A nanobody against a fungal SCP2 domain

The surface this nanobody covers is mostly helical and rich in alanine and other nonpolar residues, with polar side chains on neighboring loops. It belongs to an SCP2 domain-containing protein from leotiomyceta. Every structure here is modeled, so read each change in binding as a prediction rather than a measurement.

Target: MSVASDKFPASAVFDALNSILSDPETKKDAMKTGKGVYAFTLKNSAGETESWHIDLMEKGQVGKGLGNKPNVTLAMNDEDLAAMAMGQANAQKLFMSGKLKIKGDIMRATKLDGIMKKAQSKANL

Starting nanobody: QLQLVESGGGLVQAGGSMRLSCAASRNIRSYVVGWHRQAPGKQRELVAKIFAGVTGYADSVKGRFTISRDNTKNTVYLQMNSLKVEDTAVYYCAASFVFADFNYWGQGTQVTVSS

Here is the predicted structure of the unmutated complex.
């Protein structure tokens, strides 16, 4: 079932992440490396916010809401997430410019980038 | 399982316009969709891509081509204006999940621009 919201076009990333994590090897690697709950809060052009999470502690899947005791929360505009997915922006640049706000375990957030890079390289299997 | 079918190609004279369509077999909201082209004797190159209302273009087509998406029809369009003979190529619609390489490809549609 889709977790994306029409009000937040870039939230379709979370459906894509769920699809990537449905691969058993990818899920196993992501949970081993990431070990935690990563929450995301998006803000749309109307000023509304919604949250999603990646559970790499127990379920190895994406869900709506902040999740259970998130280790880190990442907040950004919906458009900035879409730009990241398109390769037109990166997390480091967004963080340094203040467009990406990180609350909690910043070091754990950097593990997410590594997990996504590994998943991308394995997409050719 | 995602299938992509291109349409709208053909012969057009230089300076003209043409609109390509890429129909997807299912909802493509979580996919990056792109148009690539391959001219005779050349490598396939990315022309344009779109995700969540954000677009990107190759320098060679910027200002002349516009990619758009109609979510209600699961269709992506490439509007090509001010066509040049150099735009002659087979145009391919391609898609991938975000953060992945393009791995779903259409069969291509020929665009021929005559002087």
């Amino acid at each position: 079932m889709s977790v994306a919201s029409d009000k937040f076009p870039a939230s379709a990333v979370f459906d894509a992440l769920n699809s990537i994590l449905s691969d058993p090897e990818t899920k196993k690697d992501a949970m081993k490396t990431g070990k935690g709950v990563y929450a995301f809060t998006l803000k749309n052009s109307a000023g509304e916010t919604e949250s999603w999470h990646i559970d790499l502690m127990e379920k190895g899947q994406v869900g709506k809401g902040l999740g259970n005791k998130p280790n880190v929360t990442l907040a950004m505009n919906d458009e900035d997430l879409a730009a990241m997915a398109m390769g037109q922006a990166n997390a480091q640049k967004l963080f340094m410019s203040g467009k990406l706000k990180i609350k909690g375990d910043i070091m754990r957030a950097t593990k997410l980038d590594g997990i996504m890079k590994k998943a991308q390289s394995k997409a050719n299997l | 399982q995602l299938q992509l079918v291109e349409s709208g190609g053909g012969l057009v004279q230089a300076g003209g316009s043409m609109r390509l369509s890429c129909a997807a077999s299912r909802n493509i909201r979580s996919y990056v969709v792109g148009w690539h082209r391959q001219a005779p004797g050349k490598q396939r190159e990315l022309v344009a891509k779109i995700f969540a209302g954000v677009t990107g273009y190759a320098d060679s087509v910027k200002g002349r081509f516009t990619i758009s998406r109609d979510n209600t029809k699961n269709t992506v369009y490439l509007q090509m204006n001010s066509l040049k003979v150099e735009d002659t190529a087979v145009y391919y619609c391609a898609a991938s999940f975000v953060f992945a390489d393009f791995n779903y490809w259409g069969q291509g549609t020929q665009v021929t621009v005559s002087s």

Numbering runs sequentially along each chain, with no antibody scheme. Substitutions are always in the binder, and each variant is compared with the parent, the best design so far.

Is this binder improved by Arg29 to Gln, Ala52 to Gln and Phe97 to Arg?

Prediction: It appears not; binding worsens. In CDR1, Gln29 trades a salt bridge with target Asp6 for contact with target Pro9. In CDR2, Gln52 exchanges target Ala10 for Ala82. In CDR3, Arg97 finds no lasting partner, whereas phenylalanine lay against target Ala16 and Ser19. Any of these could contribute.

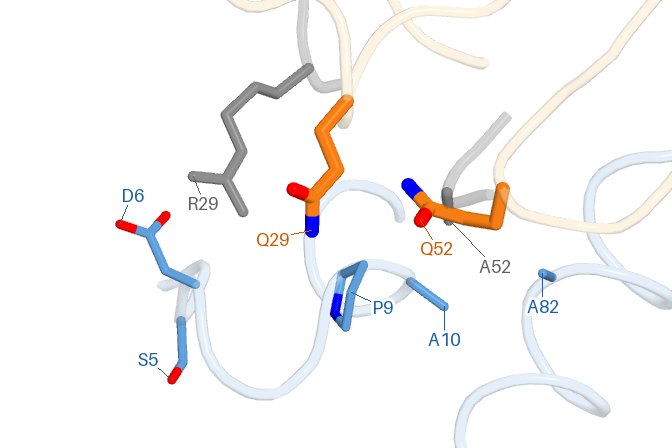
Arg29 to Gln and Ala52 to Gln near target Asp6, Pro9 and Ala82, with old side chains gray, new ones orange and target residues blue. Here and below, any dashes link polar atoms that lie close in one sampled model; the discussion ignores those that don't recur across predictions.

Claim: the variant with Ser30 to Tyr, Ile50 to Tyr and Val98 to Gly binds about as well as the parent. True or false?

Prediction: True, and the parent stays. Tyr30 adds target Asp15, position 50 still only grazes target Met86, and Gly98 gives up valine's packing against target Val13 and Ala85. A new backbone hydrogen bond between binder Phe99 and target Ala85 may help offset that loss.

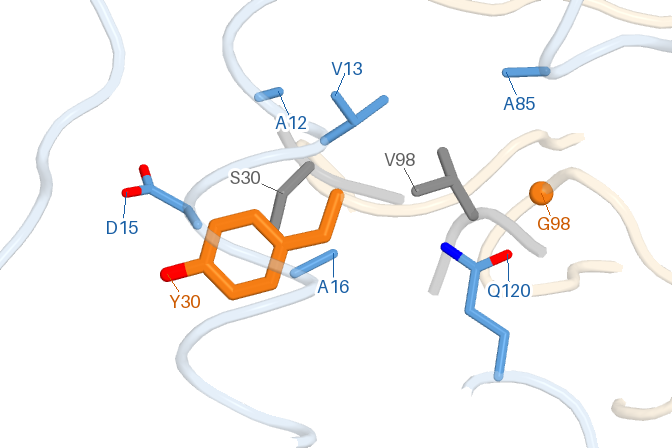
Ser30 to Tyr and Val98 to Gly near target Val13, Asp15 and Ala85.

Where does the variant with Ser30 to Trp, Lys49 to Trp and Phe97 to Val land?

Prediction: Far below the parent. Lys49 had hydrogen-bonded to the backbone of target Met86, while Ser30 and Phe97 both met target Ala16. Two tryptophans may be too bulky, but the variant cannot be placed reliably enough to tell.

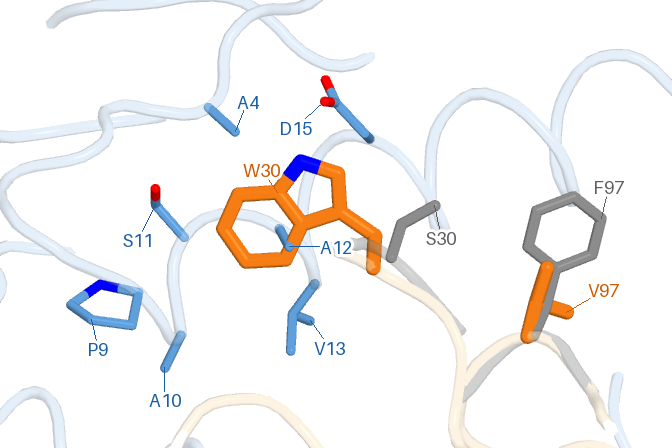
Ser30 to Trp and Phe97 to Val, overlaid on the parent's pose, near target Ala12, Val13 and Asp15.

Which way does affinity move with Phe97 to Leu?

Prediction: Upward, and this variant becomes the parent. Leucine keeps target Ala16 and lets go of Ser19. A smaller, branched hydrophobe may fit this helix more comfortably than a rigid ring.

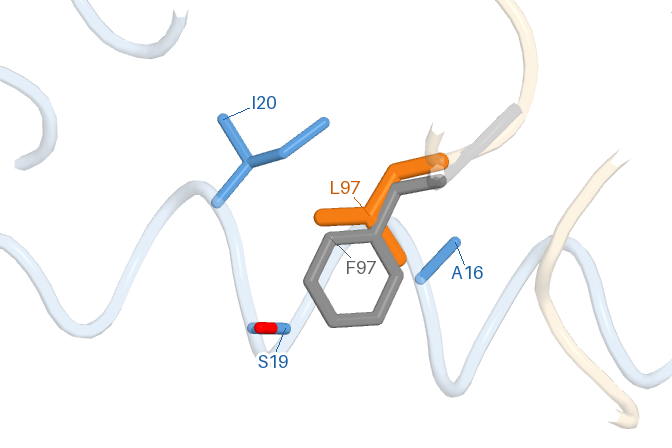
Phe97 to Leu beside target Ala16, Ser19 and Ile20.

Do Phe51 to Tyr, Val54 to Tyr and Leu97 to Phe improve the binder?

Prediction: It appears not; binding worsens greatly. Tyr51 brings a hydroxyl into the nonpolar patch around target Val13, Ala85 and Met86, bonding to the Val13 backbone. Tyr54 leaves target Met86 and hydrogen-bonds to target Asp78, while binder Thr55 loses its bond to target Gln88. Position 97 also undoes the previous gain, so the tyrosines cannot be blamed alone.

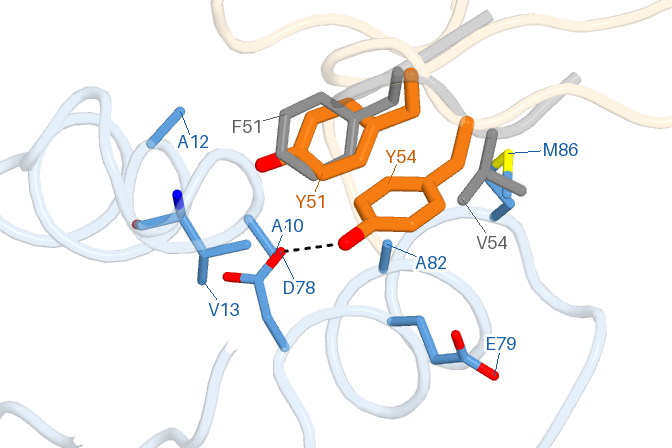
Phe51 to Tyr and Val54 to Tyr near target Val13, Asp78 and Met86.

Claim: the Ala52 to Leu variant and the parent bind about equally. True or false?

Prediction: False; the variant binds far worse. Alanine's methyl sits against target Pro9 and Ala10, probably with little room for leucine's branched side chain, though the variant's position on the target is uncertain.

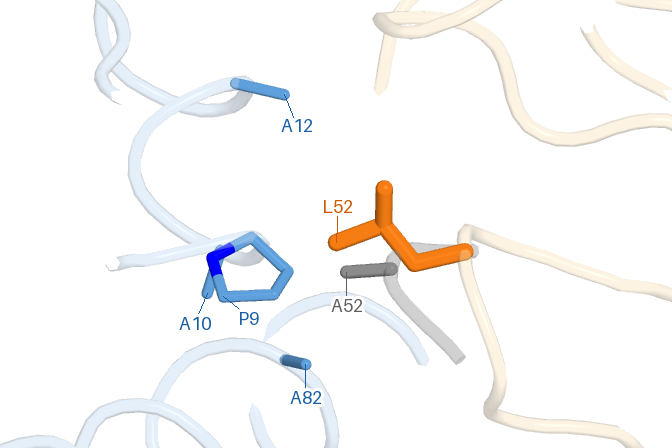
Ala52 to Leu beside target Pro9 and Ala10.

Where does Gly53 to Arg land relative to the parent?

Prediction: On par, so the parent stays. Arginine reaches target Pro9 where glycine had no regular partner, but neighboring binder Ala52 loses target Ala10, perhaps an even trade.

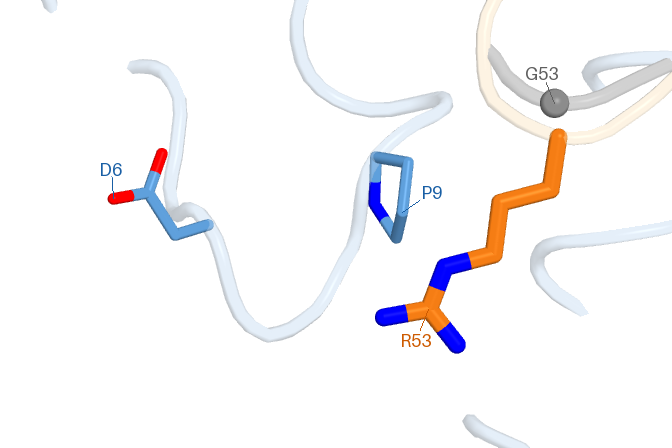
Gly53 to Arg near target Asp6 and Pro9.

In which direction does Phe99 to Ser move affinity?

Prediction: Nowhere much, and the parent is kept. The CDR3 ring rested on target Val13, Ala85 and Gln120, while serine merely brushes Ala85. The contacts do not explain why so much packing seems dispensable.

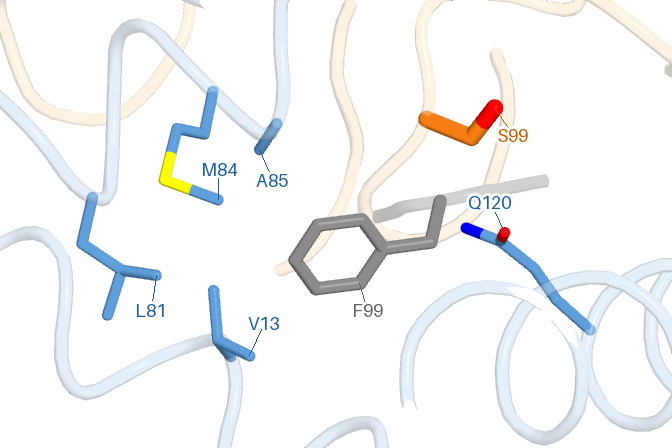
Phe99 to Ser near target Val13, Ala85 and Gln120.

Is the binder improved by Val32 to Ser, Phe99 to Gln and Asn103 to Thr?

Prediction: It appears not; binding falls sharply. Ser32 nearly loses target Met86, Gln99 retains only target Gln120, and Thr103 drops a hydrogen bond to target Asn124. Since position 99 tolerates serine, suspicion leans toward the other two substitutions, though neither is isolated.

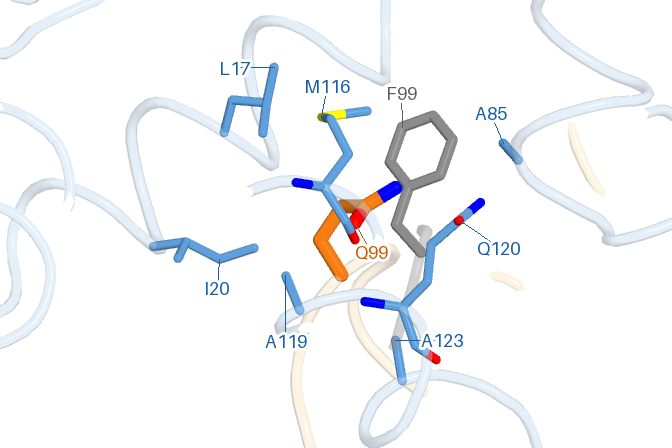
Phe99 to Gln near target Ala85, Met116 and Gln120.

Claim: Arg29 to Tyr leaves binding about the same. True or false?

Prediction: False; binding is much weaker. Tyrosine lies against target Asp6 and Pro9 but has no positive charge to pair with the aspartate, and binder Ser30 loses target Ala16. The salt bridge seems to supply something that packing cannot replace.

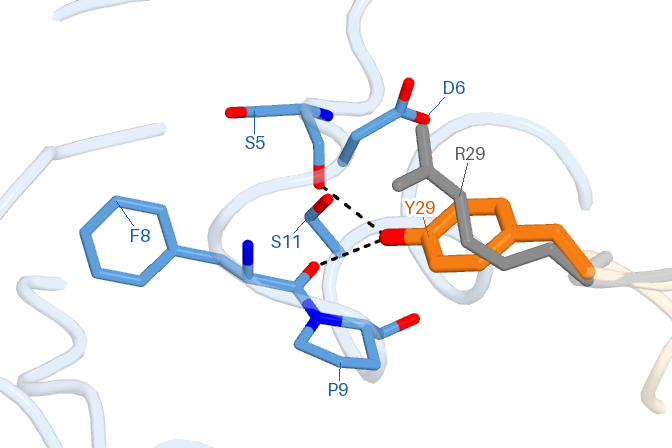
Arg29 to Tyr near target Asp6 and Pro9, with the parent overlaid on the variant's pose.

Where do Arg29 to Asn, Ser30 to Ala and Asn103 to Ala leave the binder?

Prediction: Far below the parent. The side chains that bonded to target Asp6 and Asn124 are both gone. That is a plausible cause, but there is no trustworthy model of the complex to confirm it.

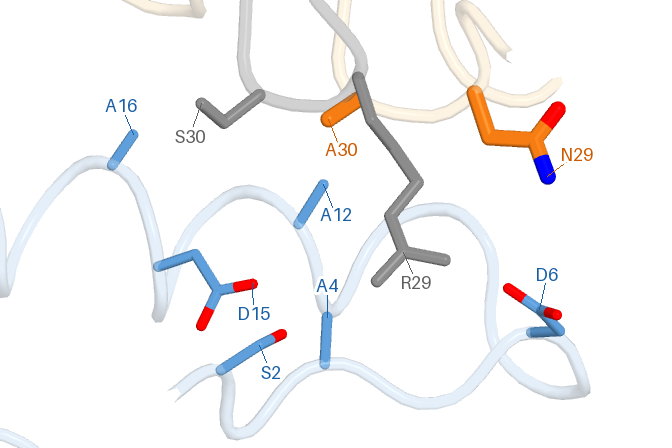
Arg29 to Asn and Ser30 to Ala near target Asp6, Ala12 and Ala16.

Which way does affinity go with Phe99 to Pro?

Prediction: Downward. Proline touches target Gln120 without the former backbone hydrogen bond, and binder Val98 slips off target Val13. Serine sheds both ring and bond harmlessly, so proline's constraint on the loop is the likelier problem.

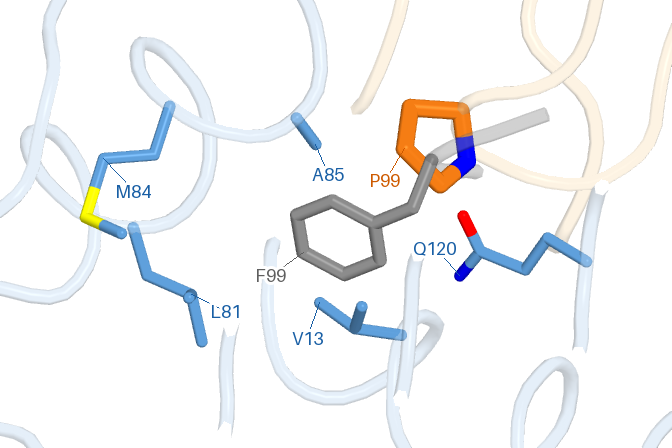
Phe99 to Pro near target Val13, Ala85 and Gln120.

Does Val98 to Tyr improve the binder?

Prediction: It appears not; binding is far worse. Tyrosine keeps valine's partners and adds target Met116, but binder Leu97 loses target Ala16. The large ring may gain its contact by displacing its neighbor.

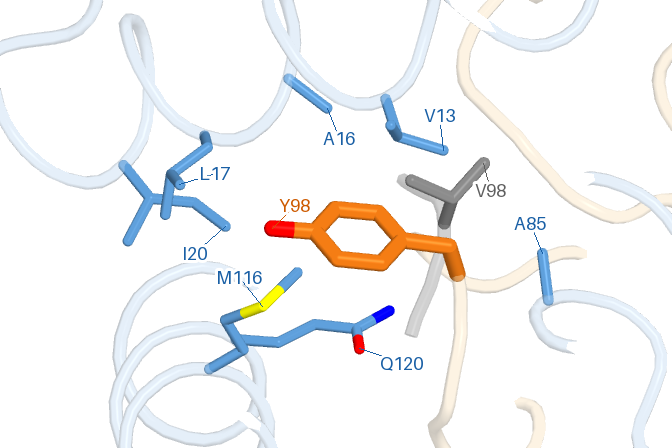
Val98 to Tyr near target Val13, Ala16 and Met116.

Claim: the variant with Arg29 to Ala, Val98 to Ala and Ala100 to Asp matches the parent. True or false?

Prediction: False; it binds much worse. It removes the charge facing target Asp6, trims the side chain against target Val13 and Ala85, and puts an acid where alanine met target Gln120. With its binding geometry unresolved, these remain only candidate causes.

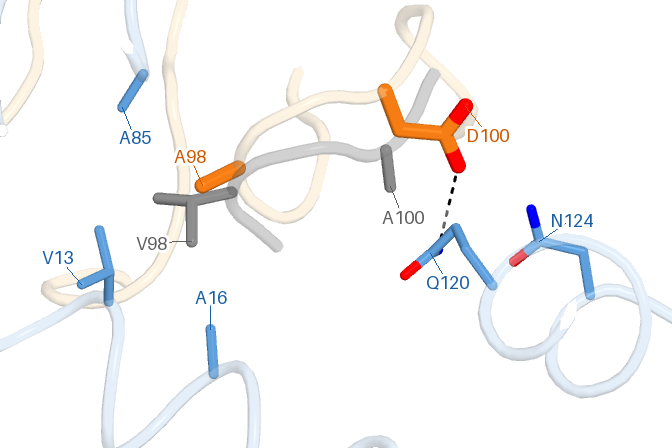
Val98 to Ala and Ala100 to Asp near target Val13, Ala85 and Gln120.

Where does the Leu97 to Val variant land?

Prediction: Below the parent. Valine only skims target Ala16 and Ile20, and binder Val98 loses target Val13. Together with the phenylalanine result, this suggests a preferred size: valine too short, the ring too large.

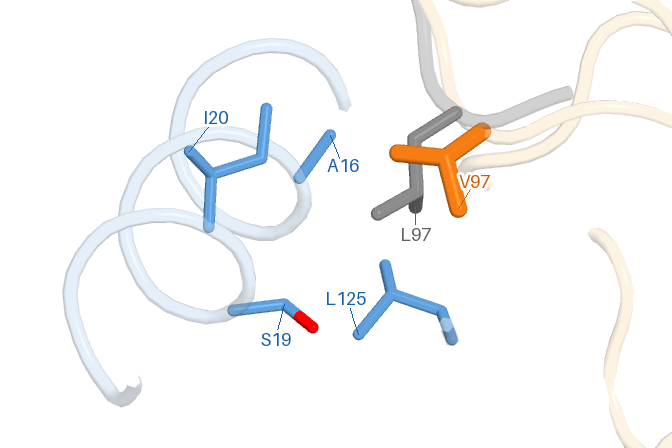
Leu97 to Val beside target Ala16 and Ile20.

Which direction does affinity take with Ser30 to Ala, Gly53 to Arg and Ala100 to Ser?

Prediction: Upward, and all three pass into the new parent. Ala30 keeps target Ala12 and Ala16, plausibly suiting their methyls better than serine does. Arg53 reaches target Pro9, Ser100 releases target Gln120, and binder Phe51 adds target Ala10. Arg53 alone is neutral, so the gain probably involves the other substitutions or the combination.

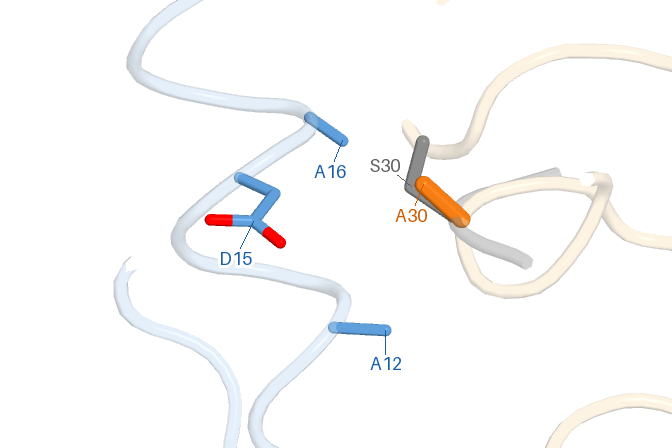
Ser30 to Ala beside target Ala12, Asp15 and Ala16.

Is this binder improved by Arg29 to Ala, Phe51 to Val and Leu97 to Tyr?

Prediction: It appears not; binding drops steeply. The variant lacks both the partner for target Asp6 and the ring spanning target Val13 and Met86, and it returns an aromatic to position 97. No dependable pose emerges to separate these effects.

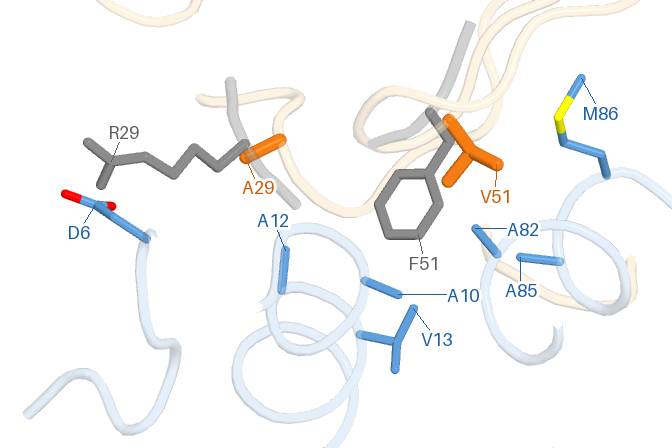
Phe51 to Val and Arg29 to Ala near target Asp6, Val13 and Met86.

The best design overall carries Ser30 to Ala, Gly53 to Arg, Phe97 to Leu and Ala100 to Ser, and is predicted to bind far better than the start.

Final nanobody: QLQLVESGGGLVQAGGSMRLSCAASRNIRAYVVGWHRQAPGKQRELVAKIFARVTGYADSVKGRFTISRDNTKNTVYLQMNSLKVEDTAVYYCAASLVFSDFNYWGQGTQVTVSS

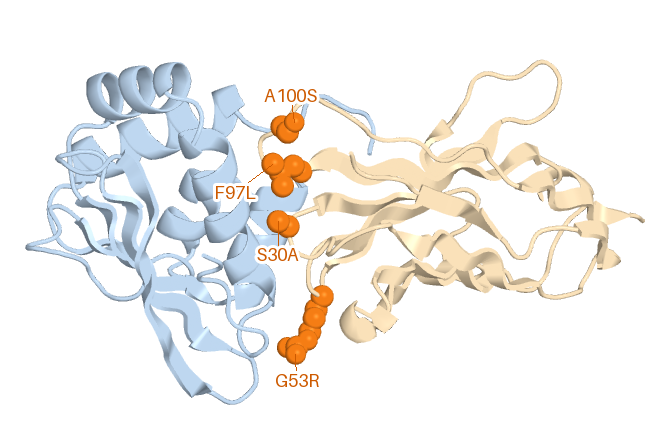
The final complex, with the target pale blue, the binder pale orange and side chains that differ from the start as orange spheres.

So what does this target want? The predictions favor a closely fitted nonpolar surface supported by a salt bridge from binder Arg29 to target Asp6; every variant without that arginine fares worse. Binder Phe51 spans the helices bearing target Val13 and Met86, while binder Val32, Lys49 and Val54 gather around that methionine, although none of these four is tested alone. Against target Ala16, the models prefer leucine at binder position 97, accompanied by alanine at 30.

The predictions also favor keeping binder positions 52 and 98 small, and avoiding proline at 99, where serine is tolerated. Be wary of adding bulk simply to gain contacts: on this surface, a larger side chain can touch more of the target and still weaken predicted binding.